# Changing an antibody Fv against a PepSY domain-containing protein

Target, a PepSY domain-containing protein from Pseudomonadota: MKSIKKWSVGTLTLLLLGNASLALAYKGEQYAKEATLTIEQARAVAVKAYPGDIVEEELEHKLGGSGLRYSFDIRANHITHEVEIDAKSGKVLRNERENSNED

Starting antibody Fv: VH: QVQLVQSGGGVVQPRRSLRLSCAASGFTFSSYDMHWVRQAPGKGLEWVAVINLYEDLIYYADSVKGRFTVSRDNSKNTLYLQMNSLRAEDTSVYYCARQDDDDDPSSNFFDNYLTWGQGTLVTVSS VL: QPVLTQPPSASGSPGQRVTISCSGSSSNIGGNSVNWYQQLPGTAPKLLIYSNDKRPSGVPDRFSGSKSGTSASLAISGLQSEDEAVYYCAAWDDGGGTPWVFGGGTKLTVL

A model of the two together, with the target as the first chain:
């Protein structure tokens, strides 16, 4: 009768693409266009500052520096550091052992 | 040359309001976090409020929370402090301050500091 | 109540060396840079030392700063009469939601 199958497929495809386009590759990706550094560049800076495995990452507005930073939790030898990289300058803003009460 | 020129101070009765202004020039105002810091006569420095460059991080000292409002108009390069329900203990010189950042690329350490306006006196007196 | 602890006063004679201490905690001085501000009578504070030990242009090298653990120190050598001022230490505080914390100030008298 009618091409209902064609319309239904087109509608589902658009909805799936719309939902997929809302997914973030990392927490705070919505701020990425404000950054000068990509998260890949920031990861490299952070691991150089504290060699280990990144267990958490975020791009966030935060007071100080340029106002935008990547925050990484990096674990090595049972010690986790919070390493924060200014998303515009690339400067290491923080590299400190994470307090067990502050996670 | 960086300048922060303050205005709006004066003598006011308790429970009244004042608005302080801080006019910025010589830098890109919209790129900086801005602070208010006050100093009661003969006393030390007390941080009052901050507004970030994006206007989405705004914090107050407990002593002024709910009474004071910090705001900015980036099109006019101006920082404001609206002070409501003023009390005698709010008598102070009020400083606006720009959050500065050391741009040395060799530093791995956070190097923020403040650049201060000239201050404006607010006296709350019956 | 200031968050950072400074002696309320200090004194010295011209040509001598004076130090001013500043004590904080792991959430401020322990994890962040220390700044020092000089406040001459009737004026706004002026940056004297930043990043623990760096001097802005125009600040003489007889002013020096240092940090160890949760404490910081300002040293003034070759003391001069124009050094008579109030000196404040300051640091960013990560732990309380209060960005800047200050010492109570040290009144330096030149005898």
């Amino acid at each position: 009768m009618k091409s209902i199958k064609k319309w239904s497929v087109g509608t589902l495809t658009l909805l799936l693409l719309g939902n997929a386009s809302l997914a973030l590759a990392y927490k705070g990706e919505q701020y990425a266009k404000e950054a000068t550094l990509t998260i890949e560049q920031a990861r490299a800076v952070a691991v150089k500052a504290y060699p280990g495995d990144i267990v958490e990452e975020e791009l966030e507005h935060k007071l100080g520096g340029s106002g935008l930073r990547y925050s990484f939790d990096i674990r090595a030898n049972h010690i986790t550091h919070e390493v924060e990289i200014d998303a515009k300058s690339g400067k290491v803003l923080r590299n400190e052992r994470e307090n067990s009460n502050e996670d | 040359q960086v300048q922060l020129v303050q205005s709006g101070g004066g003598v006011v009765q308790p429970r009244r309001s004042l608005r302080l202004s801080c006019a910025a020039s010589g830098f890109t105002f919209s790129s900086y976090d801005m602070h208010w810091v006050r100093q009661a006569p003969g006393k030390g420095l007390e941080w009052v409020a901050v507004i970030n460059l994006y206007e989405d991080l705004i914090y107050y000292a407990d002593s002024v929370k709910g009474r004071f409002t910090v705001s900015r108009d980036n099109s006019k390069n101006t920082l404001y402090l609206q002070m409501n329900s003023l009390r005698a203990e709010d008598t102070s010189v009020y400083y606006c301050a720009r959050q500065d950042d050391d741009d040395d690329p060799s530093s791995n350490f956070f190097d923020n500091y403040l650049t201060w306006g000239q201050g404006t006196l607010v006296t709350v007196s019956s | 109540q200031p968050v950072l602890t400074q002696p309320p006063s200090a004194s010295g004679s011209p040509g001598q060396r004076v130090t001013i201490s500043c004590s904080g905690s792991s959430s401020n001085i322990g994890g962040n840079s220390v700044n020092w501000y000089q406040q001459l009578p009737g004026t706004a504070p002026k940056l004297l030392i930043y990043s623990n030990d760096k001097r802005p242009s125009g600040v003489p090298d007889r002013f020096s700063g240092s940090k160890s653990g949760t404490s910081a120190s300002l040293a003034i050598s070759g003391l001069q009469s124009e050094d008579e001022a109030v000196y404040y230490c300051a640091a960013w505080d990560d732990g309380g939601g209060t960005p800047w914390v200050f010492g109570g100030g040290t009144k330096l008298t030149v005898l």

The site consists mainly of two stretches of the target. One runs from His61 to Arg69, with Leu63 in a glycine-rich loop. The other runs from Asp86 to Glu96 and mixes charged residues with hydrophobic Val92 and Leu93. A target helix adds Glu34.

Binder residues are labelled heavy or light and numbered sequentially along each chain. All structures and binding effects here are computed, not measured, and may be mistaken.

## Heavy CDR2 and target His61

The first design makes heavy Asp56Ser, replacing an aspartate that rests against target His61 and hydrogen-bonds to it. The predicted verdict is strongly destabilizing for binding. No reliable bound structure emerges, though serine may be too short, or lack the charge, to hold the histidine. The starting sequence remains the working design.

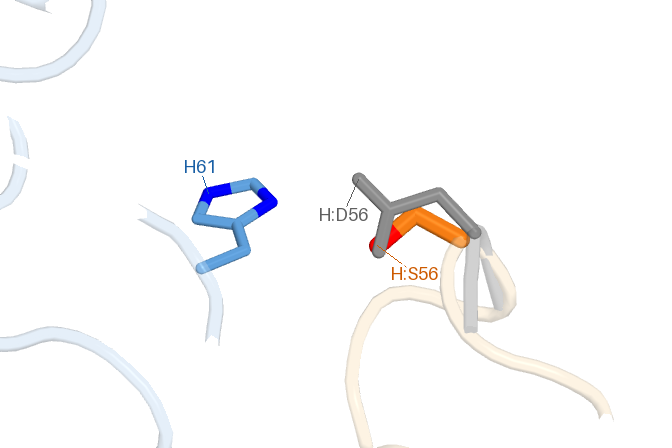
Heavy Asp56Ser overlaid on the earlier pose near target His61, with the old side chain gray, the new one orange and the target blue. Only one of the repeated predictions is pictured each time, with dashes for its possible hydrogen bonds; the text goes by what most predictions agree on, which may be fewer bonds.

Next come heavy Tyr54Asn, light Trp92Ser and light Pro99Arg. The tyrosine hydrogen-bonds to target Glu34 and Lys88 and leans on Glu34 and His61. The tryptophan lies against target Leu63, which the proline grazes. What these changes do to predicted binding is reduce it sharply. The pose is uncertain, but losing two aromatic contact surfaces is a plausible cause.

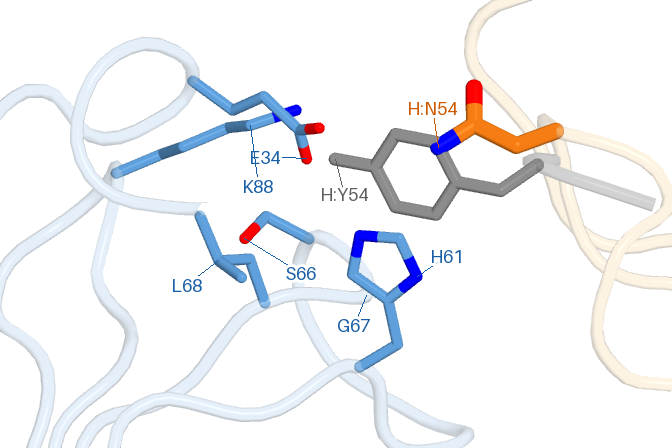
Heavy Tyr54Asn overlaid on the earlier pose, with target Glu34, His61 and Lys88.

Heavy Leu53Ser, Leu57Ala and Asp111Gly are tried together. Heavy Leu57 lies across target His61, Lys62 and Leu63; heavy Leu53 brushes target Ser66, Gly67 and Lys88; the aspartate has no consistent partner. Modelled recognition is far poorer than in the working design. The new contacts cannot be placed, but shortening heavy Leu57 may uncover the target loop.

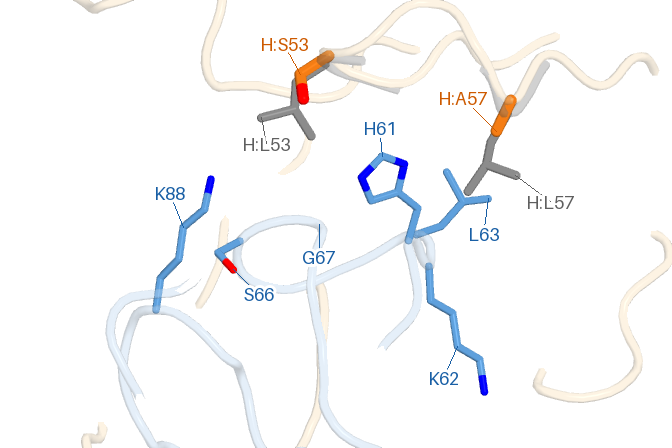
Heavy Leu57Ala and Leu53Ser overlaid on the earlier pose, with target His61 to Leu63, Ser66, Gly67 and Lys88.

Heavy Asp56Asn replaces the aspartate bonded to target His61 with its amide. When it is introduced, predicted binding declines steeply, and no dependable pose results. Asparagine keeps roughly the same size yet fares like serine, suggesting that the histidine favors the carboxylate itself.

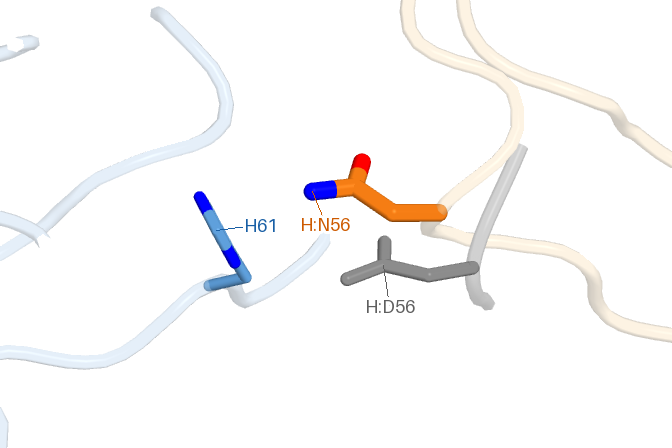
Heavy Asp56Asn beside target His61.

## The heavy loops around target Leu63 and Lys91

Heavy Phe109Asp changes a CDR3 residue that only skims target Lys91 and Val92. Predicted affinity is roughly preserved, and the change is not kept. The aspartate still skims target Lys91, so the ring appears to contribute little.

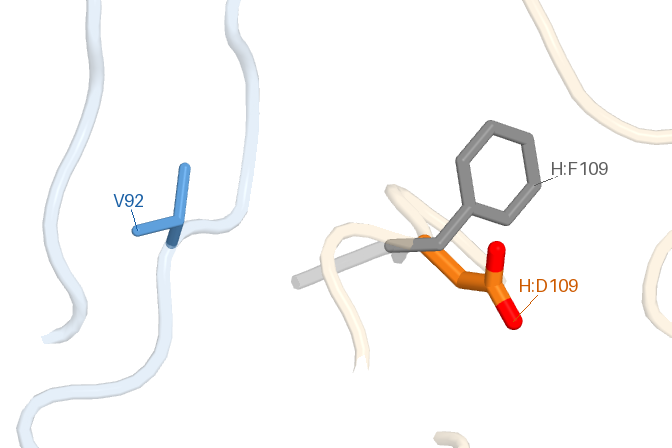
Heavy Phe109Asp beside target Val92.

Heavy Asn52Gln comes with heavy Phe109Tyr. The asparagine lightly touches target Leu63, as the phenylalanine does target Lys91 and Val92. The pair is computed to destabilize binding greatly. With no trustworthy pose and such slight original contacts, the loss is unexplained.

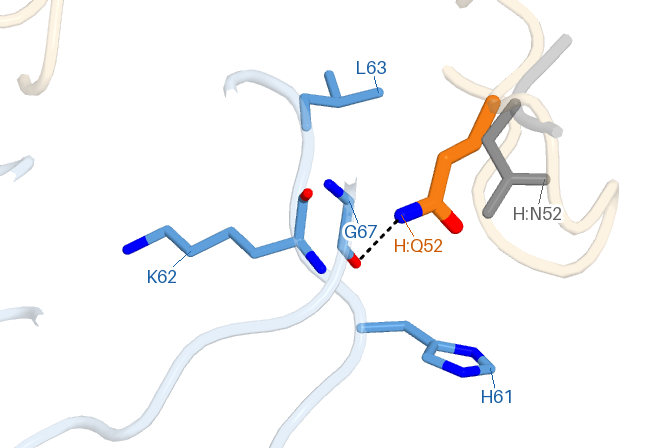
Heavy Asn52Gln with target His61, Lys62, Leu63 and Gly67.

Another design combines heavy Leu53Lys, Tyr54His and Phe109Ile. The tyrosine bonds to target Glu34 and Lys88, while the other two make glancing contacts, including the leucine's with target Lys88. The predicted effect is a large reduction in binding. No pose is reliable; repulsion between the new lysine and target Lys88 is possible, but this design cannot separate the changes.

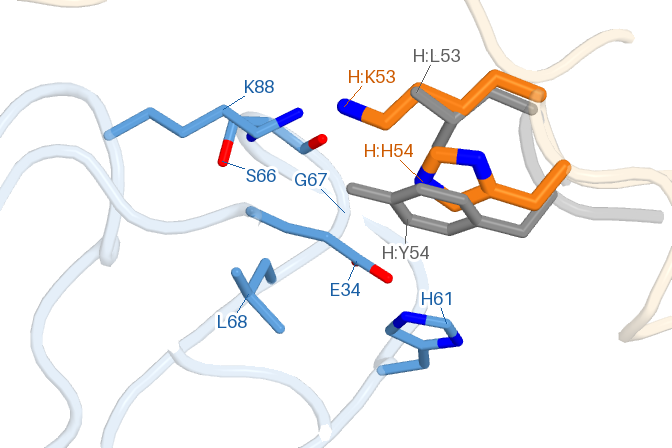
Heavy Tyr54His and Leu53Lys overlaid on the earlier pose, with target Glu34, His61, Ser66 and Lys88.

Heavy Asp33Val and Val50Arg follow. The original valine sits against target Leu63, and the aspartate grazes target Leu63 and Gly64. In this variant, computed recognition is much poorer. The bound arrangement is unresolved, though a long, charged arginine probably fits badly where a small hydrophobic side chain meets leucine.

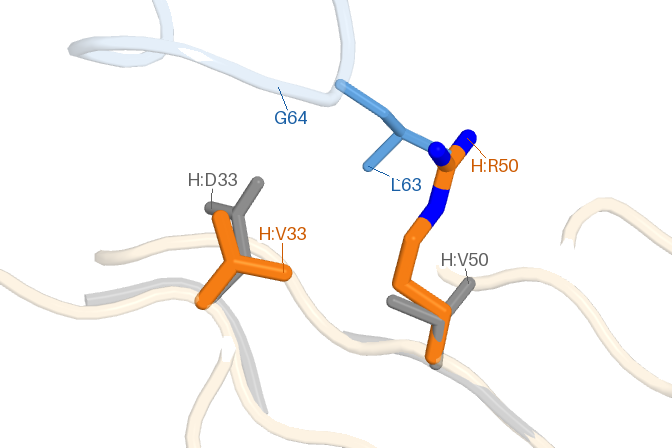
Heavy Val50Arg and Asp33Val overlaid on the earlier pose, with target Leu63 and Gly64.

Heavy Asp101Tyr replaces an aspartate that forms a salt bridge with target Lys91 but also lies near the negative target Asp86. With this single change, predicted binding improves greatly. The tyrosine settles against target Gly65 and Ser66, and heavy Phe109 gains a backbone hydrogen bond to target Lys91. New packing and relief of repulsion probably outweigh the lost salt bridge. This becomes the working design.

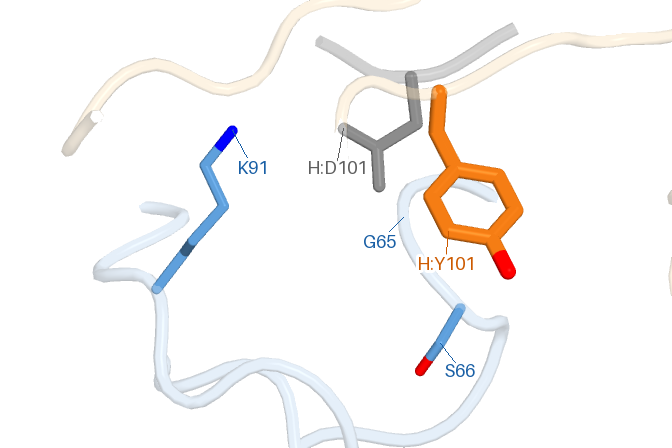
Heavy Asp101Tyr with target Gly65, Ser66 and Lys91.

The next design carries heavy Tyr54Gln, heavy Tyr101Asn and light Asp94Trp. The first tyrosine engages target Glu34, His61 and Lys88, the second covers target Gly65 and Ser66, and the aspartate sits near target Glu96. Predicted affinity falls a long way. The glutamine bonds to target His61 but loses the other partners, the asparagine holds target Gly65 through packing and a bond to its backbone, and the tryptophan finds no lasting contact. Reduced aromatic packing may be responsible.

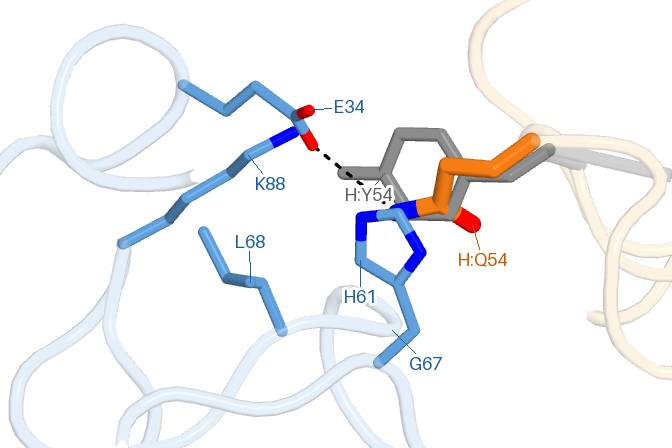
Heavy Tyr54Gln with target Glu34, His61 and Lys88.

## Target Lys91 to Asn95, the helix and the glycine loop

Heavy Asn108Tyr, Phe109Gly and Leu114Phe are made together. The asparagine now only brushes target Val92, the phenylalanine's backbone bonds to target Lys91, and the leucine has no regular contact. The predicted verdict is stabilizing for binding, and all three enter the working design.

Heavy Tyr108 lies along target Val92, Arg94 and Asn95 and hydrogen-bonds to the Asn95 backbone. The glycine lightly touches target Lys91 to Leu93, while heavy Phe114 stays unengaged. Heavy Tyr101 also gains packing against target Asp86 and Lys91 and a hydrogen bond to Ser89. The added tyrosine and a more pliable loop may both contribute.

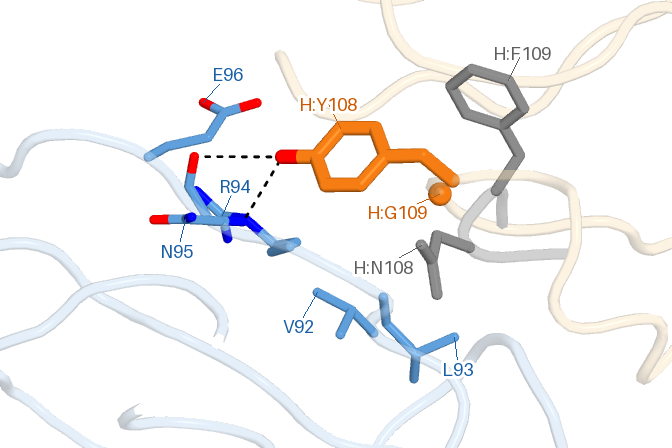
Heavy Asn108Tyr and Phe109Gly with target Val92 to Glu96.

Heavy Tyr54His is now tried alone, at the ring that meets target Glu34, His61 and Lys88. What it does to predicted binding is essentially nothing, and tyrosine stays. Histidine keeps the bond to target Glu34 and the packing on His61, so a smaller polar ring seems sufficient. Elsewhere, heavy Tyr101 loses its newest contacts, while heavy Asp111 and Asn112 gain packing on target Lys91 and Gly65, respectively. The earlier loss with this histidine may therefore stem from its companion changes, although the background differs.

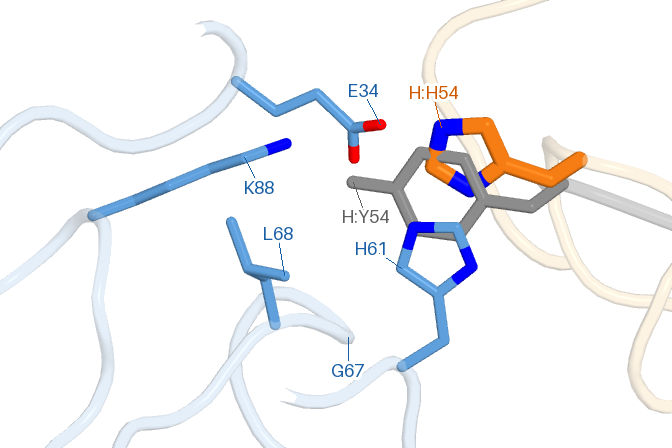
Heavy Tyr54His with target Glu34, His61 and Lys88.

Heavy Asp33His, Ser107Thr and Asn112Arg come next. The aspartate grazes target Leu63 and Gly64, the serine bonds to target Lys91, and the asparagine bonds to the backbone of target Gly65. Modelled recognition is poorer than in the working design.

The histidine meets target Leu63 and bonds to the Gly64 backbone, and the threonine keeps the serine's bond. The arginine bonds to the target Leu63 backbone but brings positive charge near target Arg69. That repulsion, along with heavy Tyr101 losing target Asp86, Ser89 and Lys91, may outweigh the added contacts.

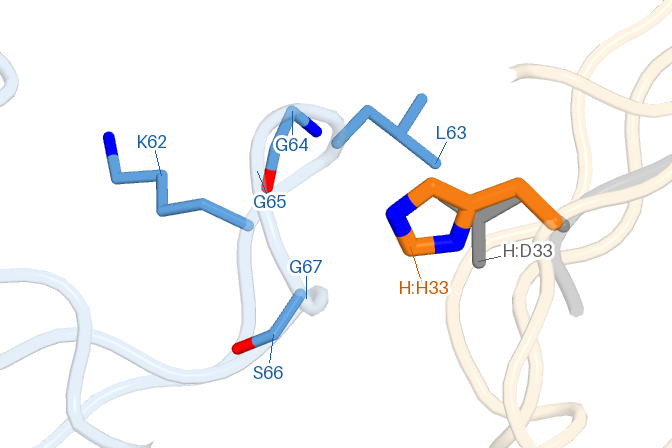
Heavy Asp33His with target Lys62 to Gly67.

Heavy Leu53Arg, Tyr108Asn and Asp111Asn replace a leucine near target Ser66 and Lys88, the ring on target Val92, Arg94 and Asn95, and an aspartate now salt-bridged to target Lys91. When they are introduced, predicted binding declines. The arginine bonds to the target Ser66 backbone but approaches the positive Lys88. Heavy Asn108 has no stable contact, heavy Asn111 merely brushes target Lys91, and heavy Tyr101 and Ser107 lose contacts with that lysine. Any of these could contribute.

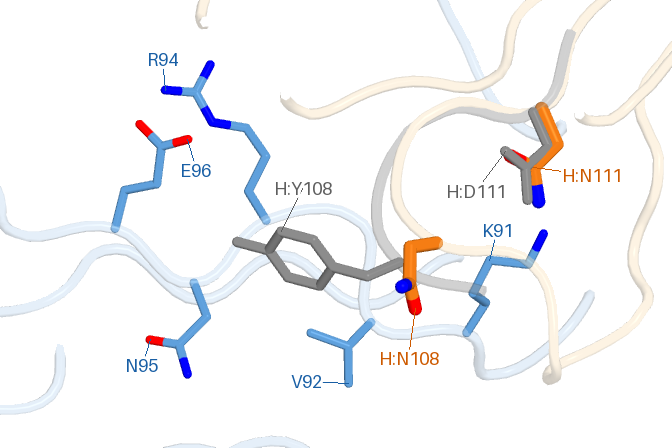
Heavy Tyr108Asn and Asp111Asn with target Lys91, Val92, Arg94 and Asn95.

Heavy Tyr108Asn is then paired with heavy Gly109Tyr, shifting the ring from its place on target Val92, Arg94 and Asn95 to a position that skims target Lys91 to Leu93. Where this shift is made, expected affinity drops. The asparagine finds no steady partner, the new tyrosine offers only a backbone bond to target Lys91, and heavy Tyr101 loses target Asp86, Ser89 and Lys91. The ring apparently cannot do the same job one position along.

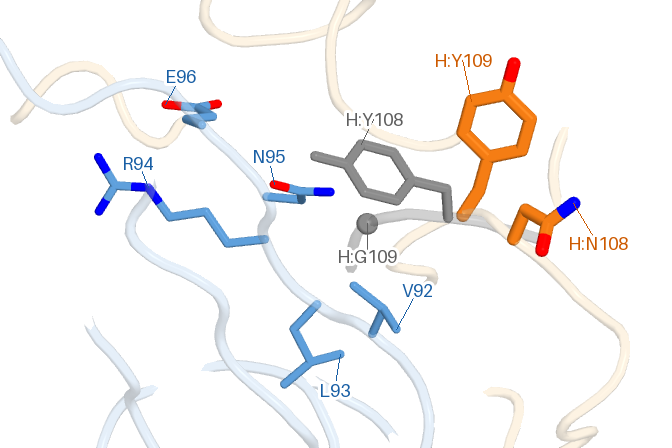
Heavy Tyr108Asn and Gly109Tyr with target Val92 to Glu96.

## The charged stretch from target Asp86 to Glu96

Heavy Ser31Asp and light Gly31Arg alter two CDR1 residues with no consistent target contact. The pair is predicted to stabilize binding, and both join the working design. Light Arg31 forms a salt bridge with target Glu96, despite lying near target Arg94, and light Asp94 no longer sits close to that glutamate. Heavy Asp31 remains unengaged. Better charge pairing by the light chain is the likely reason, though neither change is tested alone.

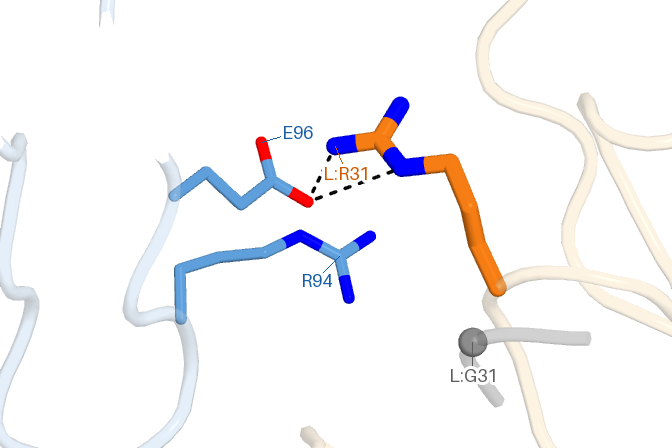
Light Gly31Arg with target Arg94 and Glu96.

Heavy Tyr101Asp, Tyr108Asn and Gly109Tyr are combined. Heavy Tyr101 now contacts target Gly65, Ser66, Asp86, Ser89, Lys91 and Leu93; heavy Tyr108 covers target Val92 and Asn95; and the glycine's backbone bonds to target Lys91 and the backbones of Val92 and Leu93. The computed effect is a large reduction in binding. The aspartate touches target Gly65 and regains the Lys91 salt bridge, but again sits near target Asp86, while the other two positions keep only faint contacts. Renewed repulsion, lost packing and lost backbone bonds probably add up.

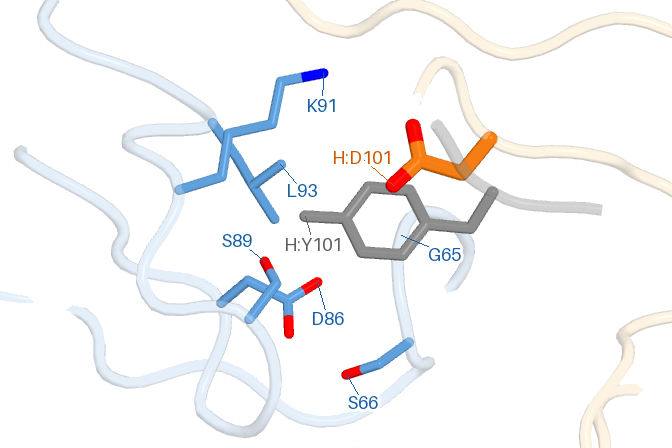
Heavy Tyr101Asp with target Gly65, Ser66, Asp86, Ser89, Lys91 and Leu93.

## The whole interface

The best design carries heavy Ser31Asp, Asp101Tyr, Asn108Tyr, Phe109Gly and Leu114Phe, plus light Gly31Arg. Its interface is modelled with confidence, and its predicted binding is far better than at the start.

Final sequence: VH: QVQLVQSGGGVVQPRRSLRLSCAASGFTFSDYDMHWVRQAPGKGLEWVAVINLYEDLIYYADSVKGRFTVSRDNSKNTLYLQMNSLRAEDTSVYYCARQDYDDDPSSYGFDNYFTWGQGTLVTVSS VL: QPVLTQPPSASGSPGQRVTISCSGSSSNIGRNSVNWYQQLPGTAPKLLIYSNDKRPSGVPDRFSGSKSGTSASLAISGLQSEDEAVYYCAAWDDGGGTPWVFGGGTKLTVL

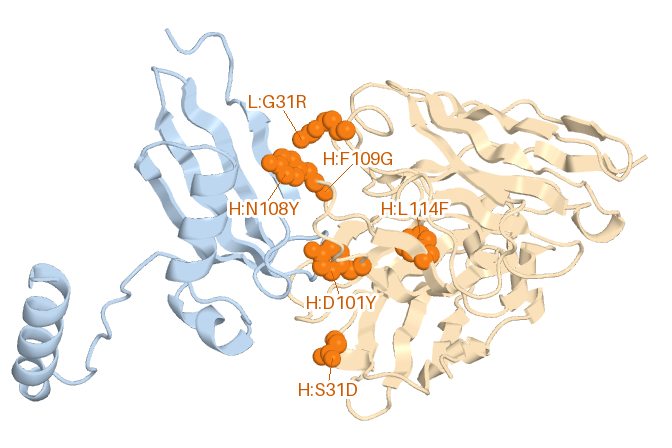
The final complex, with the target pale blue, the binder pale orange and side chains that differ from the start as orange spheres.

Around target Leu63, the predictions favor keeping the hydrophobic and aromatic cover of heavy Val50, Leu57 and Tyr59 and light Trp92. Beside target His61 they favor aspartate at heavy 56 and a hydrogen-bonding ring, tyrosine or histidine, at heavy 54.

The clearest predicted gain is tyrosine at heavy 101, which spans both target stretches. Combined changes also support tyrosine at heavy 108, glycine at heavy 109 for backbone pairing, and arginine at light 31 facing target Glu96. Heavy Asp111 and light Asp94 supply acids for target Lys91 and Arg94, respectively.

The predictions disfavor an acid at heavy 101 and serine or asparagine at heavy 56. Less directly, they argue against trimming the cover of target Leu63, removing the ring at heavy 108, or placing positive side chains at heavy 50, 53 or 112.